Changes to a minibinder against an activator of Hsp90 ATPase homologue domain

The binder covers a surface where a helical face, bearing both charged and nonpolar side chains, meets loops rich in proline and acidic residues. This surface belongs to the target, Activator of Hsp90 ATPase homologue 1/2-like C-terminal domain-containing protein. All structures and binding effects described here are computed predictions, not measurements.

Target sequence: MAADPVERAIFGEITLTAGLDEVWAAWTTEEGVKSFFAPDCRIALEPDGPYEIYFNPDAPAGQRGGEGLRVLAFQPKKMLSFTWNAPPTLPEVRGQQTHVILRFYEVGAESTRVTLRHDGWGEGGQWDEAFEYFESAWNIVVLPRLRYRFKHGPVNWENPPDLTDG

Starting binder, 76 residues: QKKRKMKLIRKFKFKGKRYRIDSTLFGDKVTNKLIDDETEKVLMTSEDKVKSSKSLKLYLQYFLVEAIVELKRRER

The predicted pose of the binder on its target:
Amino acid sequence: MAADPVERAIFGEITLTAGLDEVWAAWTTEEGVKSFFAPDCRIALEPDGPYEIYFNPDAPAGQRGGEGLRVLAFQPKKMLSFTWNAPPTLPEVRGQQTHVILRFYEVGAESTRVTLRHDGWGEGGQWDEAFEYFESAWNIVVLPRLRYRFKHGPVNWENPPDLTDG
Amino acid sequence: QKKRKMKLIRKFKFKGKRYRIDSTLFGDKVTNKLIDDETEKVLMTSEDKVKSSKSLKLYLQYFLVEAIVELKRRER
């Protein structure tokens, strides 16, 4: 039996030595997002507000990363959800949106657990490529940079930390 | 403003084997190559446009995710 791709989801989890308010702000403000997620962004935390993440800000419009993305829902300091799209290299599925759900758990005064679920995947072809890409991207780039940010301070995008040197 | 030529090399390991990414900027075009660092075999190539050499490292890291995905596929 082939895999069951319409039921698949990407999961991530990280516990940070930081308070809930600071971790929430990292995901929900432009300064917070620019400190770990991407060098540039456009974010308004409101229903259907933009949640655009520009991993490659020097690229032409449409090729910068997460573009056309919107806030789906949020509960302050508990949950944030937004749409997501495939990278520009996967044009056959980039026009169709997936969704990310983050949940925030205060596990101590300076300890916050964040969980990530990314679902809404189609199956086959570039859907499989997109799934594999983001499974790696969330877990080897984004979440490690979030840990770095709360351990060492904001990422310097002119000299970002090495993500594979272990 | 004219035809700049720059090169960056980023070495890494995946499952004990050594690889590298060679990133070359010529004008506004970045070419990234995933190379088996032990055999010199080119495994994957991509091209992107950039406005400045300061973006080269970011494009290399974007390509690094693609490289890890490709290496995972080759292990199957």
């Amino acid at each position: 039996m082939a895999a069951d791709p319409v039921e698949r989801a990407i999961f991530g989890e990280i516990t940070l030595t930081a308070g809930l308010d600071e971790v929430w702000a990292a995901w929900t403000t432009e300064e917070g997002v620019k400190s770990f997620f991407a060098p540039d962004c456009r974010i308004a935390l409101e229903p259907d507000g933009p949640y655009e993440i520009y991993f490659n800000p020097d690229a032409p419009a449409g090729q910068r990363g997460g573009e056309g993305l919107r806030v789906l829902a949020f509960q302050p300091k508990k949950m944030l959800s937004f749409t997501w799209n495939a990278p520009p290299t996967l044009p056959e599925v980039r026009g169709q949106q997936t969704h990310v759900i983050l949940r925030f758990y205060e596990v101590g005064a300076e300890s916050t657990r964040v969980t990530l679920r990314h679902d809404g995947w189609g199956e086959g072809g570039q859907w499989d490529e997109a799934f594999e890409y983001f499974e790696s991207a969330w877990n080897i780039v984004v979440l490690p940079r979030l840990r770095y940010r709360f351990k060492h301070g904001p990422v310097n995008w002119e000299n970002p930390p090495d993500l594979t040197d272990g | 403003q004219k035809k700049r030529k720059m090169k960056l090399i980023r070495k890494f390991k995946f499952k004990g084997k050594r690889y590298r990414i060679d990133s070359t900027l010529f004008g506004d075009k970045v070419t990234n190559k995933l190379i088996d660092d032990e055999t010199e075999k080119v495994l994957m190539t991509s091209e992107d446009k950039v406005k400045s050499s300061k973006s080269l490292k970011l494009y290399l890291q974007y390509f690094l995710v693609e490289a890890i995905v490709e290496l995972k596929r080759r292990e199957r």

The binder meets the target mainly through a helix and the loop preceding it. Each round changes the reference, meaning the best design so far, and is compared with it. The starting binder is the first reference.

Round 1 makes L64E + V65R in the helix. Binder Leu64 grazes target Thr164, and binder Val65 rests against target Tyr133, Ser136 and Ala137. Predicted binding is reduced, and the pair is dropped. The variant cannot be placed reliably, but charges plausibly suit this largely nonpolar patch poorly.

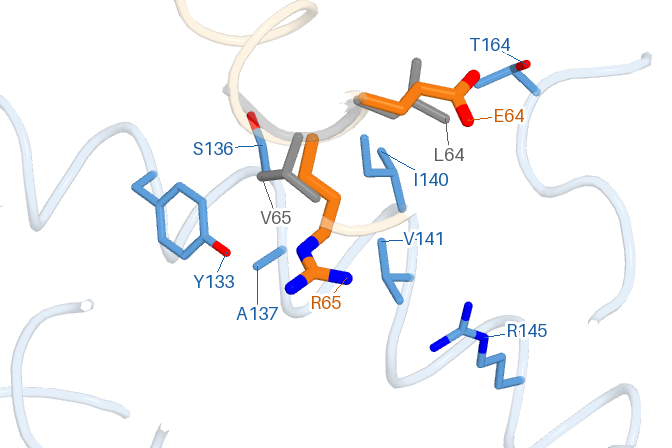
L64E + V65R overlaid on the reference pose near target Tyr133, Ala137 and Thr164, with old side chains gray, new ones orange and target residues blue. Only one of the repeated predictions is pictured each time, with dashes for its possible hydrogen bonds; the text counts only contacts that most of the models share.

Round 2 tests R73G, at a binder arginine that forms a salt bridge with target Glu132. Computed binding goes down, so the arginine stays. No dependable pose emerges, though glycine cannot supply the charge pairing and may also loosen the helix.

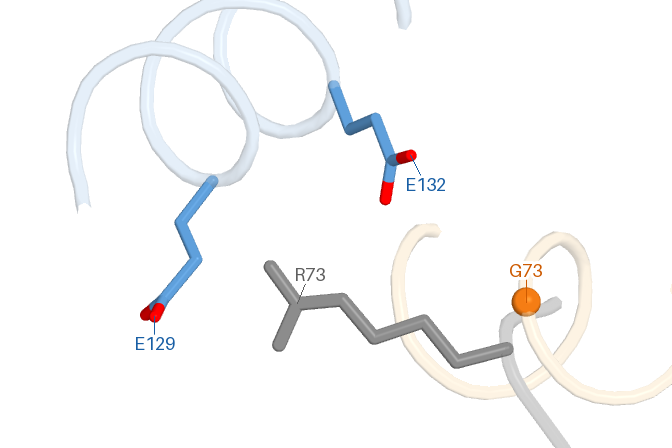
R73G beside target Glu129 and Glu132.

In round 3, Y62I + V69Y replaces binder Tyr62, which brushes target Asn56 and Tyr133, and binder Val69, which leans on target Glu132. Predicted binding is essentially unchanged, and the reference stands. The new contacts are uncertain; both changes may be tolerated, or their effects may cancel.

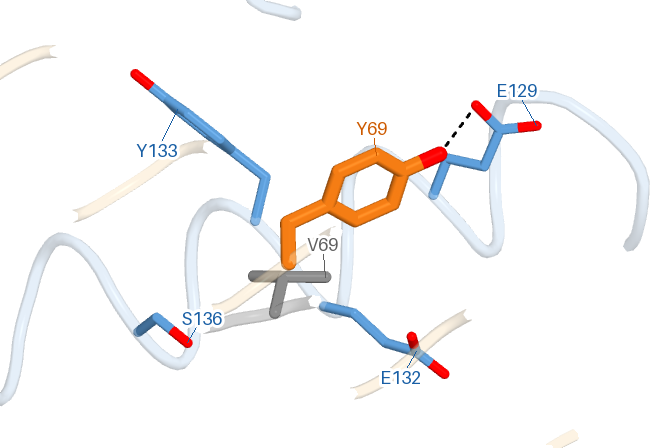
V69Y near target Glu129, Glu132, Tyr133 and Ser136.

Round 4 combines V65Y + R73M. The binder's valine lies against target Tyr133, Ser136 and Ala137, while its arginine pairs with target Glu132. The modelled interaction gets weaker, and neither change is kept. Without a trustworthy pose, crowding by tyrosine and loss of the salt bridge are both possible causes.

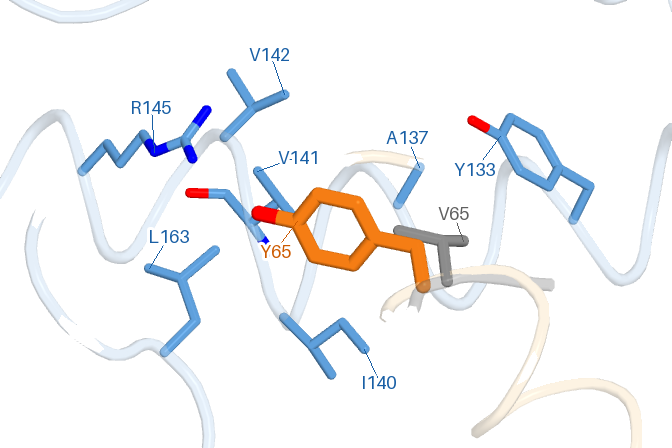
V65Y superimposed on the reference pose among target Tyr133, Ala137, Ile140 and Val141.

Round 5 introduces S55D + E66D. Binder Ser55, in the loop, hydrogen-bonds to target Asp58, and binder Glu66, in the helix, contacts target Tyr133. Predicted affinity falls, leaving the reference in place. The geometry is unresolved. Repulsion between the new loop aspartate and target Asp58 is plausible, but shortening binder residue 66 could also contribute.

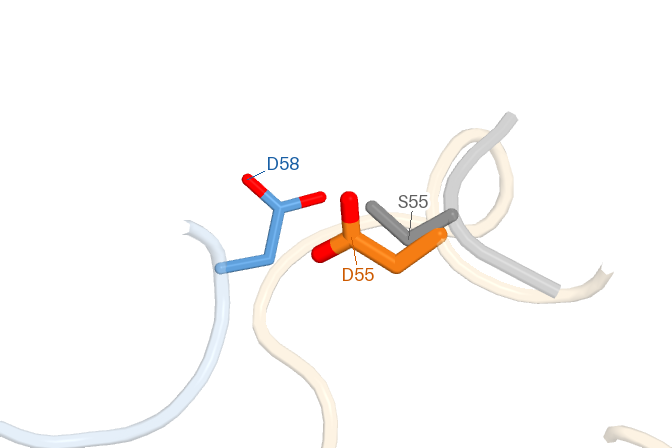
S55D laid onto the reference pose next to target Asp58.

The change in round 6 is L58K, at a binder helix leucine nestled against target Pro39 and Trp157. Predicted binding is reduced, and leucine is retained. Although the variant's placement is uncertain, these nonpolar rings probably make poor partners for a charged group that favors water.

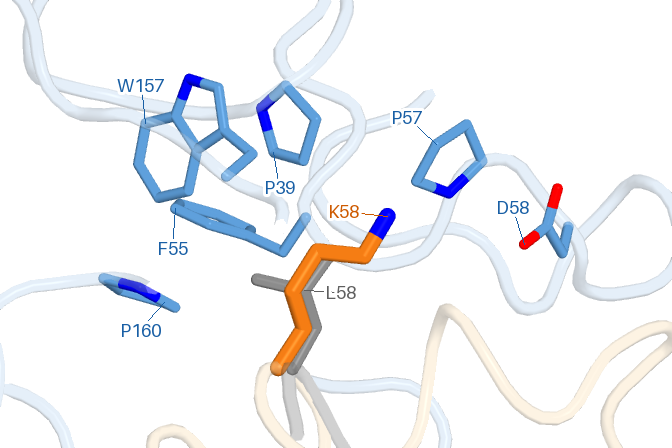
L58K with target Pro39, Phe55, Trp157 and Pro160.

Round 7 applies L64S + V69K, where the binder's leucine skims target Thr164 and its valine meets target Glu132. Computed binding drops, and the pair is discarded. Lysine might in principle pair with the glutamate, but no reliable model supports this. Lost nonpolar surface or serine's weaker preference for helices may be responsible.

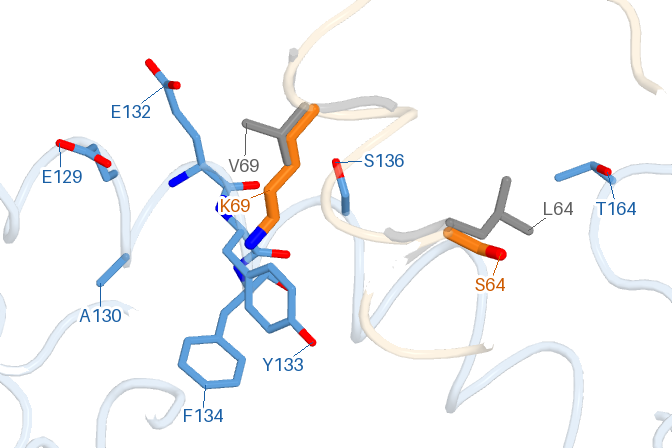
L64S + V69K overlaid on the reference pose near target Glu132, Tyr133 and Thr164.

Round 8 makes L64W, replacing the same binder leucine at the edge of target Thr164. Predicted binding is improved, and this design becomes the reference. Binder Trp64 lies against target Ile140, Val141, Leu163 and Thr164, so its broad ring probably covers nonpolar surface that leucine cannot reach. Meanwhile, binder Gln61 shifts its packing from target Pro160 to Leu163, and binder Ser55 loses its hydrogen bond to target Asp58.

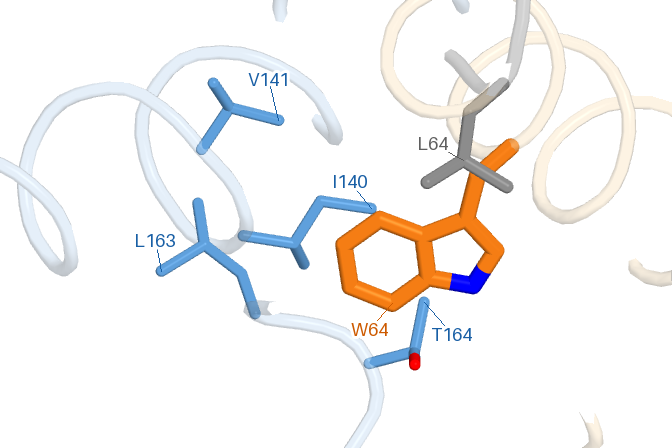
L64W among target Ile140, Val141, Leu163 and Thr164.

Round 9 tests F12M in a binder strand, where phenylalanine sits against target Thr164. The modelled interaction weakens, so phenylalanine remains. Methionine's contacts cannot be assigned with confidence. The rigid ring may serve better at this edge of the interface, or may support the binder's own fold.

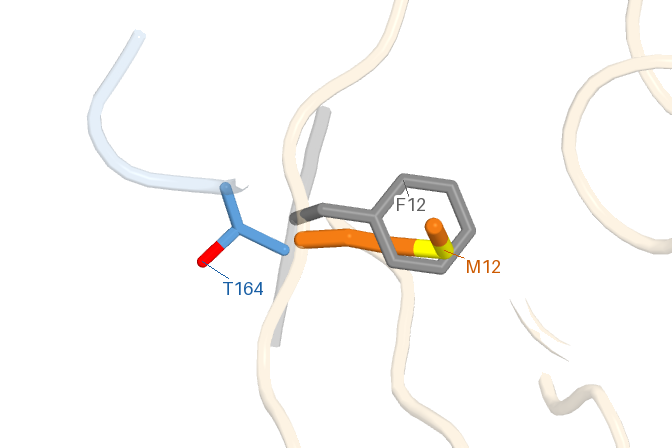
F12M beside target Thr164.

In round 10, Y62Q replaces a binder tyrosine that now rests on target Phe55 and hydrogen-bonds to its backbone. Predicted affinity holds about level, and the change is not adopted. Binder Gln62 only grazes target Tyr133, suggesting that the tyrosine's contacts bring little net benefit.

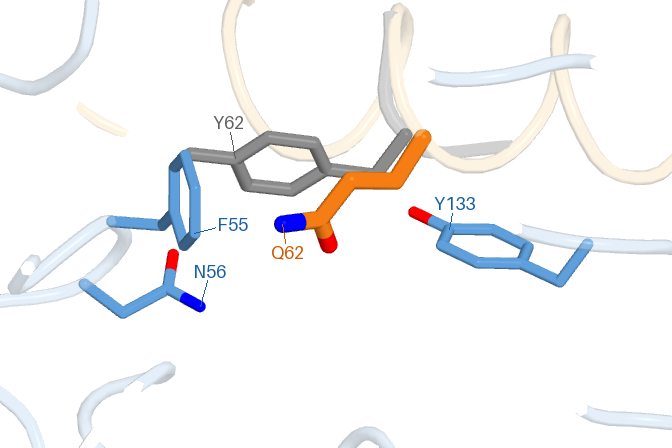
Y62Q near target Phe55, Asn56 and Tyr133.

Round 11 combines S55Y + Y62I. Binder Ser55 has no persistent target contact in the reference, while binder Tyr62 engages target Phe55. Predicted affinity rises sharply, and both changes join L64W in the new reference. Binder Tyr55 settles against target Pro57 and Trp157, whereas binder Ile62 hardly reaches target Phe55. Elsewhere, binder Arg10 gains a hydrogen bond to target Thr164, the backbone of binder Lys51 bonds to target Asp58, and binder Tyr59 meets target Asn56. Binder Trp64 and Val65 lose contact with target Val141 and Ile140, respectively. Aromatic packing that seats the loop is an attractive explanation, especially as earlier variants at binder position 62 are neutral, but neither change is tested alone and the gain belongs to the pair.

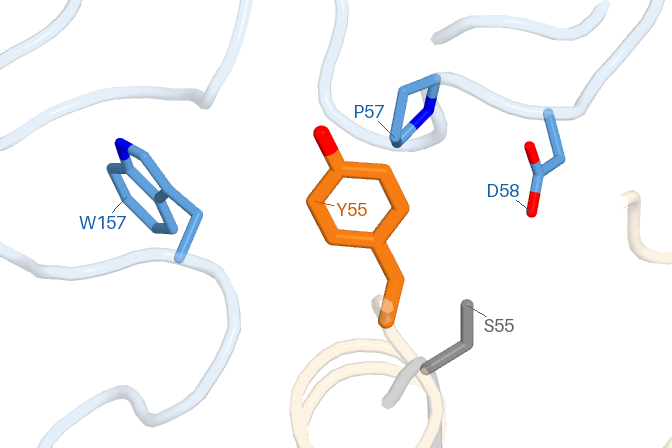
S55Y with target Pro57, Asp58 and Trp157.

Round 12 makes R10M, at a binder strand arginine that touches and hydrogen-bonds to target Thr164. Computed binding stays much the same, as does the choice of reference. Methionine keeps the packing, while binder Trp64 and Glu66 pick up target Val141 and Tyr133, respectively. The hydrogen bond seems either dispensable or offset by these contacts.

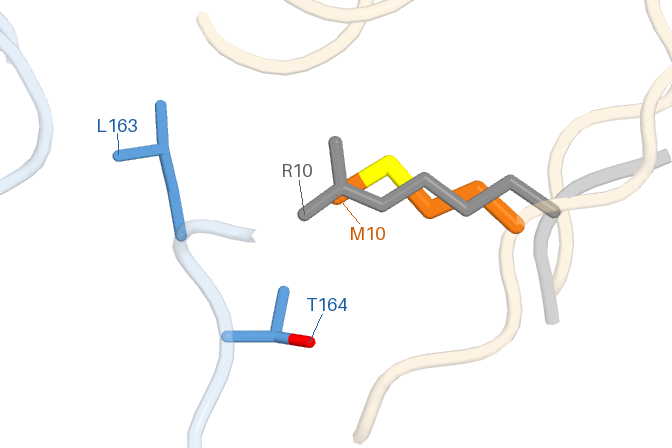
R10M near target Leu163 and Thr164.

Round 13 introduces I9T + E40G, in a strand and a loop of the binder, where neither residue steadily contacts the target. Predicted binding is effectively unchanged, and the pair is not carried forward. The replacements also stay clear of the target, which probably accounts for the result.

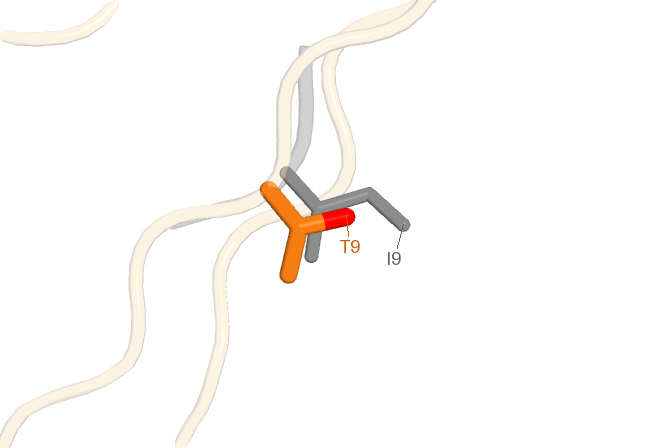
I9T, with no target residue close enough to be drawn.

In round 14, K72Y + R76A alters the binder's C-terminal end. Its Lys72 hydrogen-bonds to target Ser136, and its Arg76 forms a salt bridge with target Glu132. The modelled interaction gets far weaker, and both changes are rejected. No convincing pose results. Losing these polar links may release the end of the helix, though their separate roles are unknown.

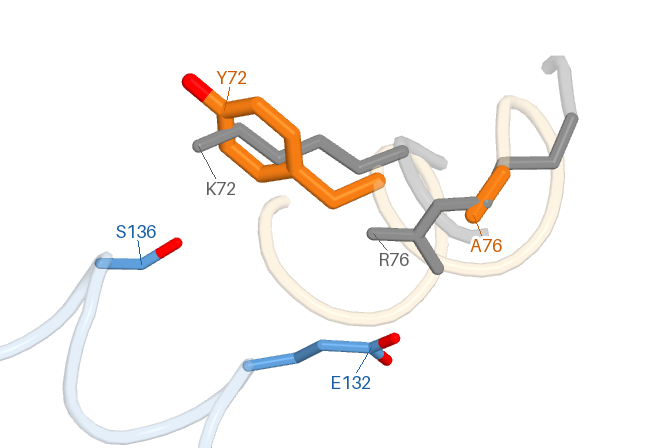
K72Y + R76A beside target Glu132 and Ser136.

Round 15 tests I68V, trimming a binder helix residue that lies against target Ile140. Predicted affinity falls, so isoleucine is kept. Valine still touches target Ile140, and binder Trp64 gains contact with target Val141. The contacts do not explain the loss, although the smaller side chain may fit less snugly.

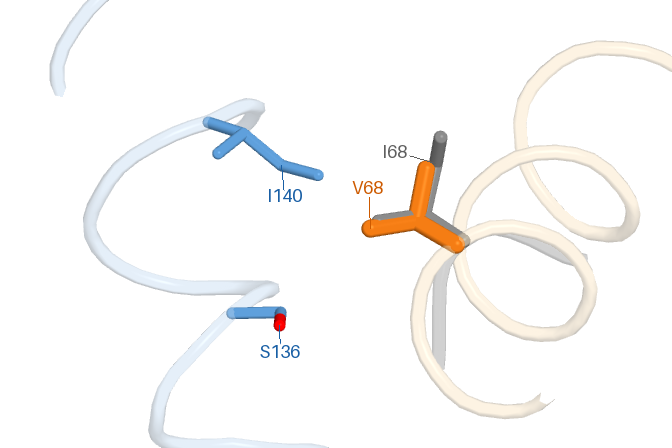
I68V near target Ser136 and Ile140.

Round 16 applies V65Y alone, with the binder's valine seated on target Tyr133 and Ala137. Computed binding goes down steeply, and valine stays. The tyrosine hydrogen-bonds to the backbone of both residues and also touches target Ser136, Ile140 and Val141, while binder Leu58 gains target Pro160. However, binder Ile68 loses target Ile140, and binder Lys51 loses its backbone bond to target Asp58. The bulky ring probably wins local contacts at the expense of the wider fit.

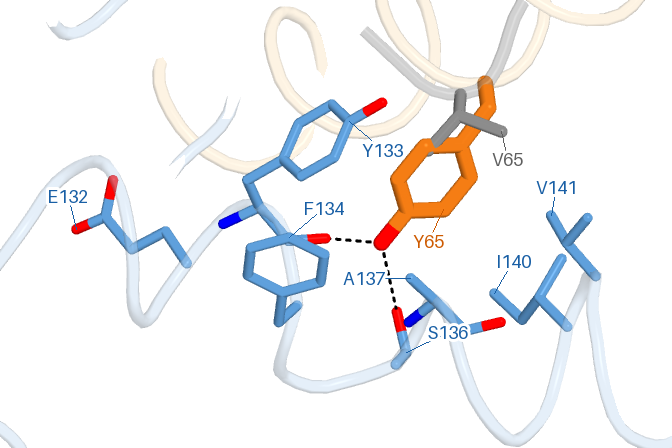
V65Y among target Tyr133, Ser136, Ala137, Ile140 and Val141.

Round 17 combines K57W + V69K. Binder Lys57 lies along target Asn159 and Pro160, hydrogen-bonds to the former and the backbone of the latter, and forms a salt bridge with target Asp162. Binder Val69 contacts target Glu132 and Tyr133. Predicted binding is greatly reduced, and the reference holds. The new arrangement is uncertain. Tryptophan is unlikely to reproduce lysine's polar network, but V69K also appears in the round 7 loss and may share the cost.

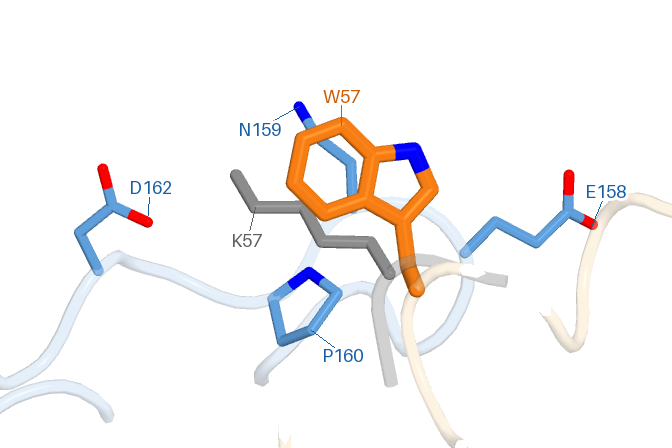
K57W superimposed on the reference pose by target Glu158, Asn159, Pro160 and Asp162.

Round 18 makes Y55F + Y59R. Binder Tyr55 rests on target Pro57 and Trp157, while binder Tyr59 spans target Asn56, Pro57 and Asp58, hydrogen-bonding to the asparagine and aspartate. The modelled interaction gets weaker, and the pair is set aside. Binder Phe55 keeps the same packing partners, but binder Arg59 only skims target Asn56 and Asp58. Binder Val65 and Glu66 gain target Ile140 and Tyr133, respectively. Losing the network around binder Tyr59 seems the likelier cause, though the changes are not separated.

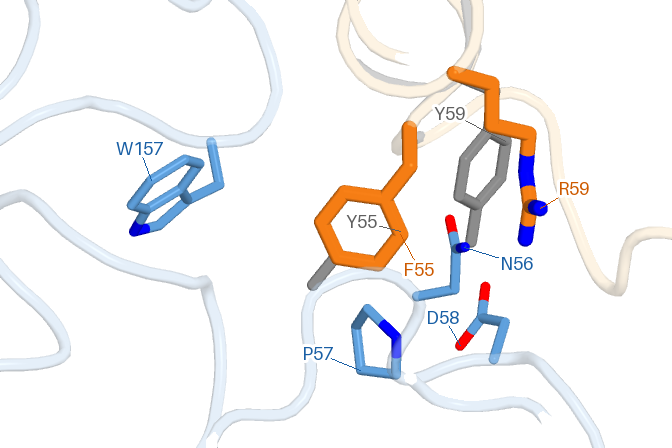
Y55F + Y59R with target Asn56, Pro57, Asp58 and Trp157.

The best design overall comes from round 11 and carries S55Y + Y62I + L64W. Its predicted binding is far stronger than that of the starting binder, and its interface is modelled with confidence.

Final binder: QKKRKMKLIRKFKFKGKRYRIDSTLFGDKVTNKLIDDETEKVLMTSEDKVKSSKYLKLYLQIFWVEAIVELKRRER

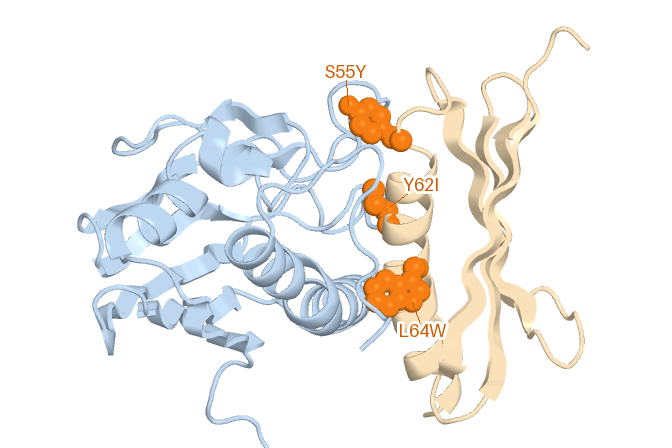
The whole final complex, with the target pale blue, the binder pale orange and side chains that differ from the start shown as orange spheres.

For this target, the predictions favor a nonpolar binder face whose side chains match the available space. Large aromatics suit binder position 64, where tryptophan meets target Ile140 and Thr164, and apparently position 55, where tyrosine, introduced together with Y62I, meets target Pro57 and Trp157. Aliphatic residues complete the face: binder Leu58 against target Pro39 and Trp157, the compact binder Val65 against target Tyr133 and Ala137, and binder Ile68 against target Ile140.

Around this face, the models favor polar partners for an acidic rim, although much of the evidence comes from paired changes. Binder Lys57 reaches target Asn159 and Asp162, binder Tyr59 engages target Asn56 and Asp58, binder Lys72 bonds to target Ser136, and binder Arg73 and Arg76 pair with target Glu132. Binder Gln61 bonds to target Arg145 but is untested. Binder positions 9, 10, 40 and 62 appear tolerant of the replacements tried, while position 12 prefers phenylalanine to methionine. On the binder, the predictions argue against bulk at position 65, charge in the nonpolar face, a shorter side chain at position 68, and removal of the basic residues that meet the target's acidic rim.